Reading an antibody interface on a HEPN domain

The target is a HEPN domain-containing protein from Sphaerotilaceae, possibly one domain of a longer chain. Its site combines three stretches of helix with their adjoining loops, mixing charged and nonpolar side chains.

Target sequence: MPINSKELLQLARELAESPTEVKRRAAISRAYYAAYHRCFDWEQKLPLAGEDQGLRGSHEALIARLRHPHERCDETAAECSRHIGERLDIQREHRVLADYKVKRMLPSRMLSEQLRLAAEVIERCDRHDRGEGFVVASNRTES

The binder is an antibody Fv, which starts as: VH: EVQLVESGGGLVQPGGSLRLSCAASGFTITRHITHWVRQAPGKGLEWVAAIKASRGKTYYADSVKGRFTISADTSKNTAYLQMNSLRAEDTAVYYCSRNGSFGPFGVWGQGTLVTVSS VL: DIQMTQSPSSLSASVGDRVTITCRASQDIRLNLAWYQQKPGKAPKLLIYSANTLKSGVPSRFSGSRSGTDFTLTISSLQPEDFATYYCQQNYDFPLTFGQGTKVEIK

This is the structural model for those sequences.
Amino acid sequence: MPINSKELLQLARELAESPTEVKRRAAISRAYYAAYHRCFDWEQKLPLAGEDQGLRGSHEALIARLRHPHERCDETAAECSRHIGERLDIQREHRVLADYKVKRMLPSRMLSEQLRLAAEVIERCDRHDRGEGFVVASNRTES
Amino acid sequence: EVQLVESGGGLVQPGGSLRLSCAASGFTITRHITHWVRQAPGKGLEWVAAIKASRGKTYYADSVKGRFTISADTSKNTAYLQMNSLRAEDTAVYYCSRNGSFGPFGVWGQGTLVTVSS
Amino acid sequence: DIQMTQSPSSLSASVGDRVTITCRASQDIRLNLAWYQQKPGKAPKLLIYSANTLKSGVPSRFSGSRSGTDFTLTISSLQPEDFATYYCQQNYDFPLTFGQGTKVEIK
């Protein structure tokens, strides 16, 4: 059964409730992938892809395309694309630190910032889809 | 409420000219790409022209290139289709439409009939 | 230019039937395919966009799917209000192009 970006973000929030460093780093990583997959699905719906600037990594290429939307995108799409691309890039940097820099001390605010950025990116994509008349997945199951 | 209203259709002789208008309300045309789509009687849909008003970029189907000009007046929130050197095959209902960010035509006007006949 | 080949050109069906209309793109268009319904004397109405996303307010009996460059519109149980002409349209690149249309008629 497939999962969605909101389920990944919820997992990140559950992991973030633990004080252990390994779970906090896992939360940073899961929040990134929540935002990444939401951006990928959103970008797939654009009429033409943005410019990847010759980048080879799938994550870096997506971020480059988002930050450099095709000139034939309307202004609403171009603004959304740049907005989510810029934030996803920040989150990718956090994820690299959390996943690979095991001996480095991470800034204490990085986790809360990562969760905020992931939620912001997902909400921005959802708001854009609603403005286009799309049915979007529920943001929350809690009251 | 988001609306597009076409006007300016009518009867014209071959070789004549006509200007269609597409008045937008409930949104700003500089935020979207505005299109003209036509449908000859009993026929399918044919895309004609587009304008990205924010950049002044225009696009045309080959069948109308050099004869039709799409433009926009952002102060009036209105797009125009200037049709010159009209031919019998240009006879159609002309619809104004706005694409969404992902390209679907979610907003259409009611259409305006252009008849080119001698 | 991207050609959209739609089939069949017409079909006859009864209320309650499952109806399938296909559209093939001449090149990869990703998910940039929309389906429209048009009734005589009316502007087209958007049903599905991004190949398989149902527009808000469209009945759930309509669905879209994609396999490579082949796209399908399905009406699971045809209703009297569904007798109309259906068009696919690629919105991947200019010039934008429509399929030839499929007229769905009452049997």
């Amino acid at each position: 059964m497939p999962i969605n970006s909101k389920e990944l973000l919820q997992l990140a929030r559950e992991l973030a409730e633990s004080p252990t460093e390994v779970k906090r780093r896992a939360a940073i990583s899961r929040a990134y992938y929540a935002a990444y997959h939401r951006c990928f699905d959103w970008e797939q719906k654009l009429p033409l892809a943005g410019e990847d600037q010759g980048l080879r990594g799938s994550h870096e290429a997506l971020i480059a395309r988002l930050r450099h939307p095709h000139e034939r995108c309307d202004e609403t799409a171009a603004e959304c694309s740049r907005h989510i691309g810029e934030r996803l890039d920040i989150q990718r940097e956090h994820r690299v630190l959390a996943d690979y820099k095991v001996k480095r001390m991470l800034p204490s605010r990085m986790l809360s910032e990562q969760l905020r950025l992931a939620a912001e990116v997902i909400e921005r994509c959802d708001r854009h889809d609603r403005g286009e008349g799309f049915v979007v997945a529920s943001n929350r199951t809690e009251s | 409420e988001v609306q597009l209203v076409e006007s300016g259709g009518g009867l014209v002789q071959p070789g004549g000219s006509l200007r269609l208008s597409c008045a937008a309300s409930g949104f700003t045309i500089t935020r979207h790409i505005t299109h003209w789509v036509r449908q000859a009687p009993g026929k399918g849909l044919e895309w004609v022209a587009a304008i990205k008003a924010s950049r002044g970029k225009t696009y045309y189907a080959d069948s109308v290139k050099g004869r039709f000009t799409i433009s926009a007046d952002t102060s009036k929130n209105t797009a125009y289709l200037q049709m010159n050197s009209l031919r019998a095959e240009d006879t159609a209902v002309y619809y104004c439409s706005r694409n969404g960010s992902f390209g679907p035509f979610g907003v259409w006007g009611q259409g305006t009939l252009v008849t080119v006949s001698s | 230019d991207i050609q959209m080949t739609q089939s069949p050109s017409s079909l006859s069906a009864s209320v309650g039937d499952r109806v399938t209309i296909t559209c093939r793109a001449s090149q990869d268009i990703r998910l940039n395919l929309a389906w429209y319904q048009q009734k005589p004397g009316k502007a087209p109405k958007l049903l599905i966009y991004s190949a398989n996303t149902l527009k808000s307010g469209v009945p759930s009996r309509f669905s879209g799917s994609r396999s490579g460059t082949d796209f399908t519109l399905t009406i699971s149980s045809l209703q009297p209000e569904d007798f109309a002409t259906y068009y696919c349209q690629q919105n991947y690149d200019f010039p934008l192009t429509f399929g030839q249309g499929t007229k769905v008629e009452i049997k």

Residues marked HC or LC belong to its heavy or light chain, numbered sequentially along each; unmarked residues are the target's. All structures here are models, and every binding effect is predicted from them rather than measured.

At the outset, HC Phe102 lies against Trp42, Lys45 and Leu46, the heavy chain's first two loops meet the stretch from Glu71 to Glu79, and the light chain reaches Glu43, Pro47, Arg72 and Phe134. Each trial is compared with the baseline, the best design up to that point.

What does HC R31K/H32Y/R55K/S101T, spread over all three heavy loops, do? Predicted binding is improved, and this becomes the baseline. HC Lys31 keeps the salt bridge to Glu79, while HC Tyr32 rests on Thr76, where histidine only grazed Asp74. HC Lys55 gives up arginine's salt bridge to Glu75. HC Thr101 trades serine's hydrogen bonds for packing against His128 and Asp129, and HC Asn99 now bonds to Asp74. Better packing may outweigh the lost bonds, but no single mutation can take the credit.

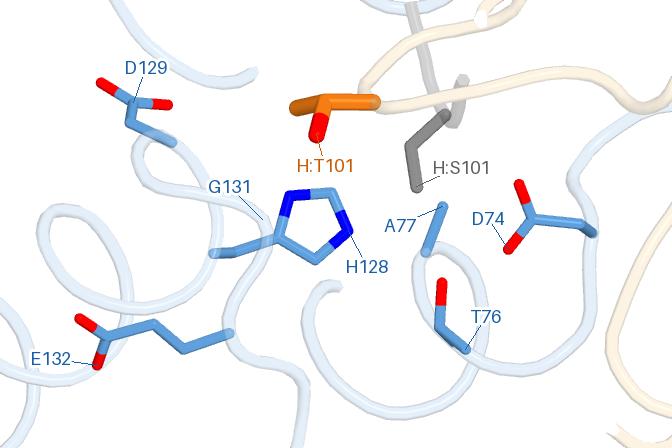
HC S101T near Asp74, His128, Asp129 and Glu132, with the old side chain gray, the new one orange and target residues blue. In every panel, a dashed line is a polar contact in that particular model; only those that persist from model to model count as bonds in the text.

How does HC F102L with LC R30L/Y49H/F94W fare? It underperforms badly in silico, yielding no reliable bound structure. The baseline has HC Phe102 against Trp42, Lys45 and Leu46, LC Arg30 paired with Glu43, framework LC Tyr49 bonded to the Asp129 backbone, and LC Phe94 on Arg72. Disturbing so many supports together is probably too much.

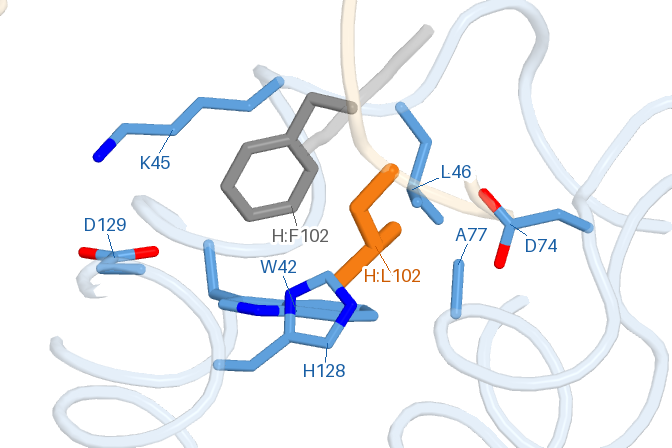
HC F102L laid onto the earlier pose, near Trp42, Lys45, Leu46 and His128.

And HC F105G, which strips a ring from CDR-H3? The predicted effect is positive, and the mutation is kept. Neither residue touches the target steadily, yet the pose shifts and HC Lys31 gains a backbone hydrogen bond to Thr76. Perhaps removing bulk lets the loop settle differently.

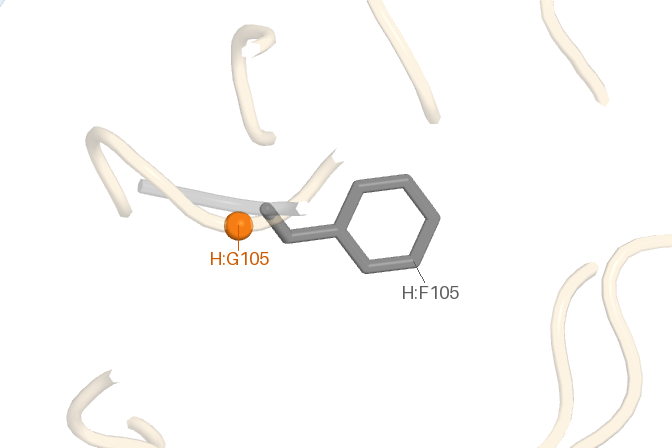
HC F105G, with the old binder laid onto the new pose and no target residue near enough to draw.

What follows from HC G100A/P104E with LC T53D? A predicted gain, and all three are carried forward. HC Glu104 hydrogen-bonds to Thr76 and the Gly133 backbone, where proline made no lasting contact. In CDR-L2, LC Asp53 turns a glancing contact with Lys45 into a salt bridge, despite the like charge of nearby Asp129. HC Ala100, like the glycine, only brushes Asp74. The pose shifts again, moving HC Thr101 from His128 and Asp129 to Pro47. The new polar pairings plausibly help, though none is tested alone.

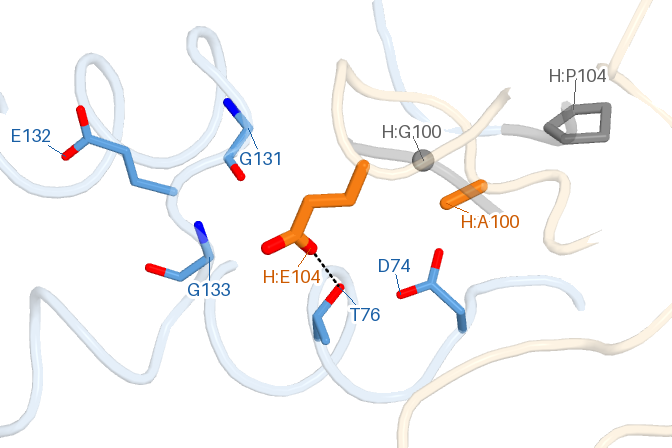
HC P104E and G100A near Asp74, Thr76 and Gly133, with the old binder laid onto the new pose.

What about a ring near the end of CDR-H3, HC G106Y? The modelled interface deteriorates, so glycine stays. Neither residue holds the target, but HC Thr101 loses Pro47 and HC Phe102 loses Leu46. Added bulk may unsettle the loop's tip from a distance.

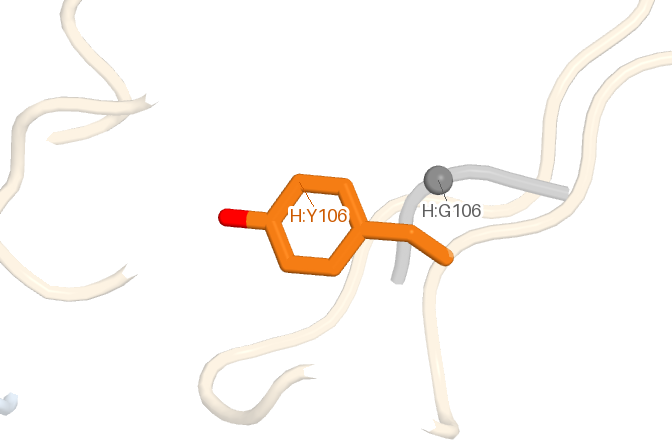
HC G106Y, with the old binder laid onto the new pose and no target residue in range.

How does HC I33R/G103A compare? The predicted loss is large, and the model cannot place the binder with confidence. HC Ile33 in CDR-H1 had packed against Asp74, while HC Gly103 skimmed Gly131. Arginine beside an aspartate sounds attractive, but it may not fit, or alanine may restrict a turn that needs glycine.

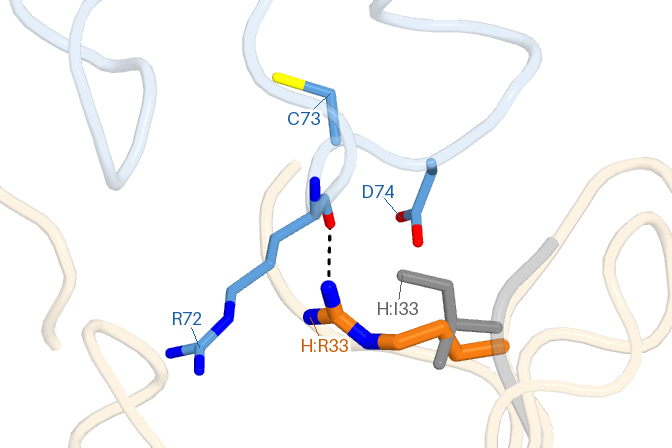
HC I33R beside Arg72, Cys73 and Asp74.

What happens with LC Y92N in CDR-L3? Predicted binding is sharply reduced. Tyrosine covers Pro47 and Leu48, whereas asparagine hardly reaches them. LC Asn32 gains a bond to the Pro47 backbone, but neighbouring contacts with Lys45, Leu46 and Pro47 disappear. This nonpolar loop seems to want a broad surface against it.

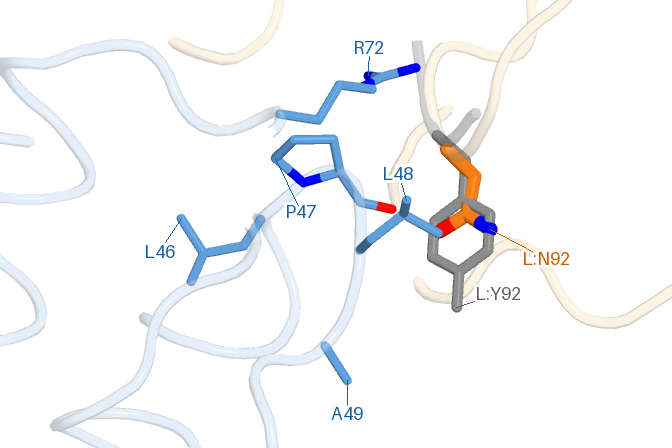
LC Y92N near Pro47, Leu48 and Arg72.

And LC L31F, an aromatic in CDR-L1? The predicted effect is negative. Leucine packs against Gln44 and Lys45, while phenylalanine makes only faint contact, and LC Asn32 switches its hydrogen bond from the backbone of Leu46 to that of Lys45. The rigid ring apparently suits this helix end less well than a branched chain.

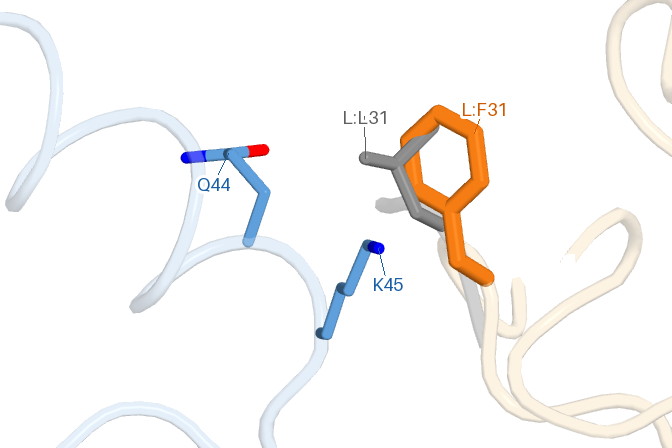
LC L31F beside Gln44 and Lys45.

What comes of HC T101L/G103T with LC F94P? The variant falls far behind in silico, with no dependable pose. It alters the contact of HC Thr101 with Pro47, replaces the glycine near Gly131, and takes the ring of LC Phe94 off Arg72. Threonine and proline both restrict the backbone, a possible cause, but the mutations cannot be judged separately.

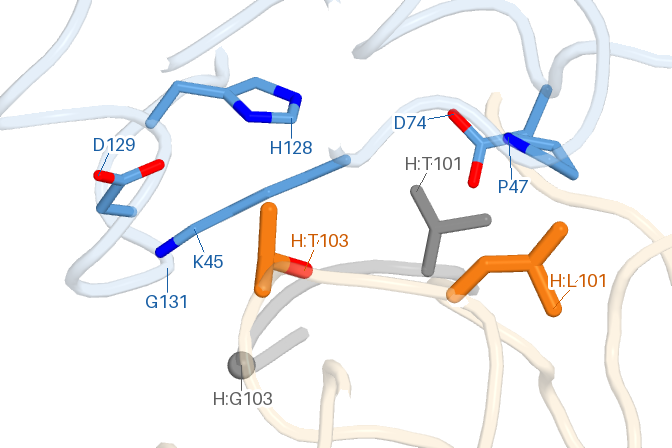
HC T101L and G103T near Pro47, Asp74 and Gly131.

What does HC T101N do by itself? The modelled interface improves, making this the baseline. Asparagine packs against Pro47 just as threonine did, and the gains appear in CDR-H1: HC Lys31 meets Thr76, HC Tyr32 meets Asp74, and HC Ile33 makes a backbone hydrogen bond to Asp74. The benefit seems indirect.

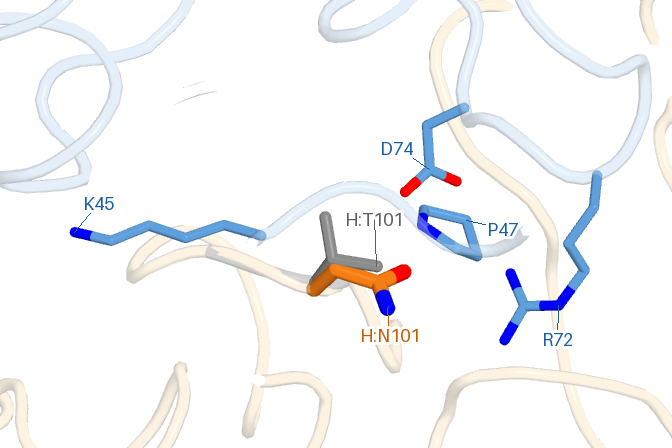
HC T101N near Lys45, Pro47, Arg72 and Asp74.

How about HC I33L with LC F94Q? The pair underperforms in silico. Leucine keeps the backbone bond to Asp74, and glutamine still lies against Arg72. LC Asp93 gains a salt bridge to Arg72, but hydrogen bonds from HC Ser54 to Glu75 and from LC Asn91 to Arg72 are lost. These exchanges do not clearly explain the result.

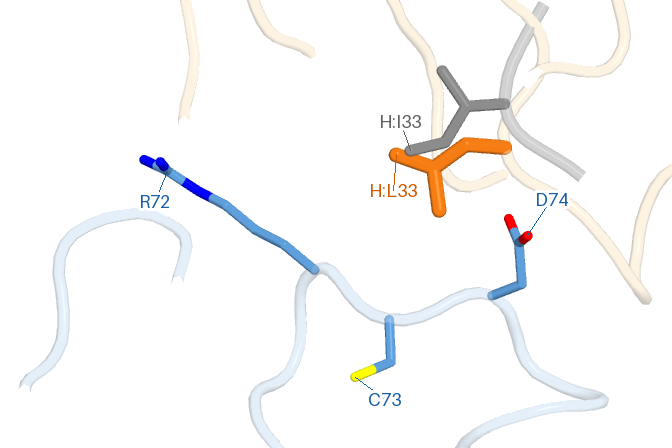
HC I33L near Arg72, Cys73 and Asp74.

Where does HC N101L with LC N32T lead? To a predicted gain, and both mutations stay. HC Leu101 spans Pro47 and Cys73, a good chemical match for leucine, and its backbone bonds to Asp74. LC Thr32 packs against Leu46 instead of bonding to its backbone. HC Asn99 gains a bond to Arg72 and HC Phe102 reaches Ala77, though CDR-H1 loses some hold on Asp74. Either mutation could be responsible, but leucine at HC 101 is evidently tolerable, so suspicion for its earlier failure shifts toward HC G103T and LC F94P.

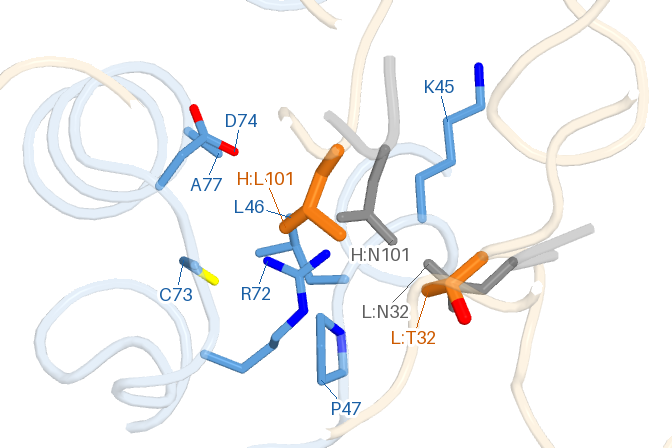
HC N101L and LC N32T near Leu46, Pro47, Cys73 and Asp74.

What does a different ring, LC Y92H, bring? Predicted binding is reduced. Histidine keeps tyrosine's contact with Pro47 and adds a hydrogen bond to its backbone, packing on Leu48 and a backbone bond to Arg72, while LC Arg30 loses packing against Glu43. The contacts alone would not forecast a loss; as with asparagine, a smaller, more polar side chain may be a poorer cover.

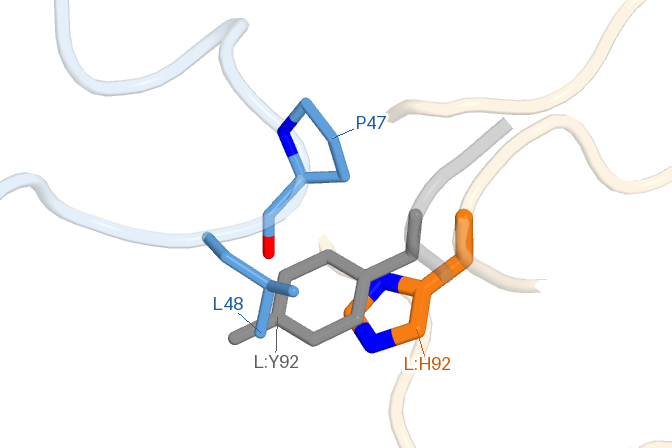
LC Y92H beside Pro47 and Leu48.

And LC Y92I/F94D, both in CDR-L3? The modelled interface deteriorates severely. Isoleucine touches Pro47 and Leu48, and aspartate forms a salt bridge with Arg72. However, HC Asn99 loses Arg72, HC Phe102 loses Ala77, and HC Lys31 loses its backbone bond to Thr76. The two rings may help seat the whole binder in a way that a new charge pair cannot.

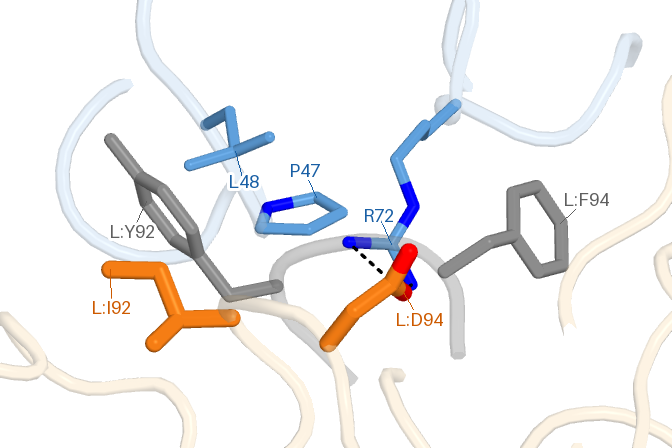
LC Y92I and F94D near Pro47, Leu48 and Arg72.

What is the effect of HC F102D with LC S50R/D53E? It is predicted to be strongly negative, and no trustworthy complex emerges. Aspartate puts a charge where phenylalanine nestled among Trp42, Lys45, Leu46, Ala77 and His128. Arginine replaces the small LC Ser50 against positively charged Lys45, and glutamate lengthens that lysine's salt-bridge partner. The first two look chemically costly, though neither is isolated.

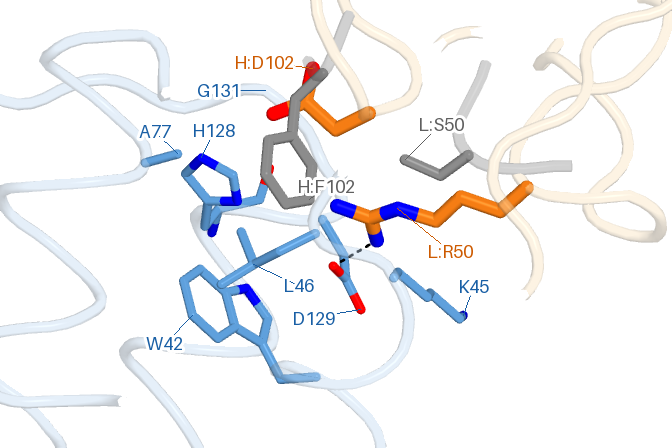
HC F102D and LC S50R near Trp42, Lys45, Leu46 and His128.

What does LC F94G do alone? It gives a predicted loss. Glycine scarcely reaches Arg72, and hydrogen bonds to that arginine from HC Asn99 and the LC Asn91 backbone go too, despite a new salt bridge from LC Asp93. The phenyl ring probably holds Arg72 in place for its other partners.

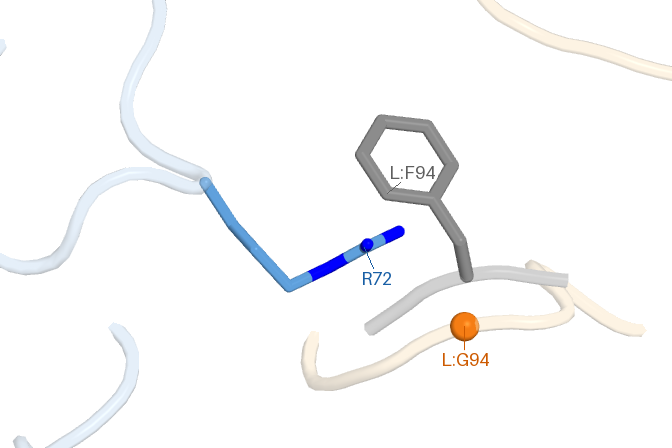
LC F94G beside Arg72.

How does HC N99F with LC Y49R/D53N/F94H perform? Predicted binding is greatly reduced. HC Phe99 forfeits the hydrogen bond to Arg72, although LC His94 makes one. LC Arg49 keeps tyrosine's bond to the Asp129 backbone but brings positive charge near Lys45, just as LC Asn53 abandons the salt bridge to it. Worse electrostatics around that lysine is one plausible contributor.

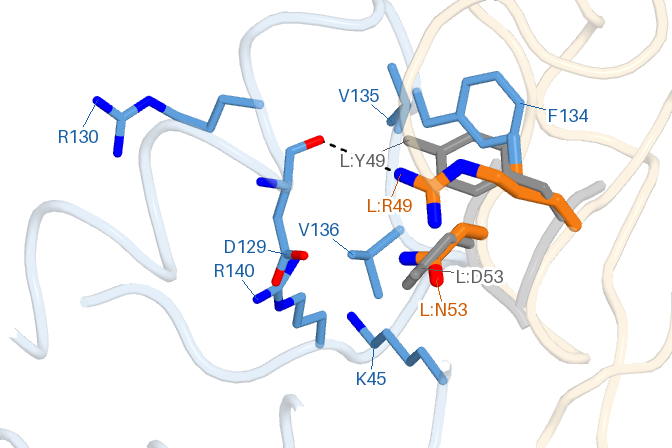
LC Y49R and D53N near Lys45, Asp129 and Phe134.

The best design is therefore the baseline reached with HC N101L and LC N32T. Relative to the start it carries HC R31K/H32Y/R55K/G100A/S101L/P104E/F105G and LC N32T/T53D, and it outperforms that design by a wide margin in silico, with a confidently modelled interface.

Its sequence is: VH: EVQLVESGGGLVQPGGSLRLSCAASGFTITKYITHWVRQAPGKGLEWVAAIKASKGKTYYADSVKGRFTISADTSKNTAYLQMNSLRAEDTAVYYCSRNALFGEGGVWGQGTLVTVSS VL: DIQMTQSPSSLSASVGDRVTITCRASQDIRLTLAWYQQKPGKAPKLLIYSANDLKSGVPSRFSGSRSGTDFTLTISSLQPEDFATYYCQQNYDFPLTFGQGTKVEIK

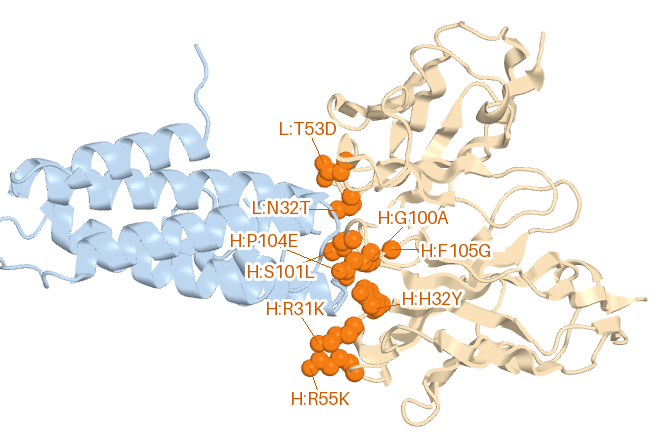
The final complex, with the target pale blue, the binder pale orange and side chains that differ from the start as orange spheres.

What, then, does this target want? The predictions favor a nonpolar centre, with HC Phe102 against Trp42, Lys45 and Leu46, and HC Leu101 across Pro47 and Cys73. Beside it they favor tyrosine at LC 92 over Pro47, phenylalanine at LC 94 against Arg72, and leucine at LC 31 against Gln44 and Lys45, each supported by single mutations. Around the edge, the best model pairs LC Asp53 with Lys45, LC Arg30 with Glu43 and HC Lys57 with Glu71, and makes hydrogen bonds from HC Asn99 to Arg72 and HC Glu104 to the Gly133 backbone.

The predictions also favor glycine over bulky rings at HC 105 and 106, although neither position holds the target. They argue against shrinking the CDR-L3 aromatics, even when the replacement offers a new hydrogen bond or salt bridge. More tentatively, since these changes came only in combinations, they warn against replacing HC Gly103 or HC Phe102, and against placing positive charge beside Lys45.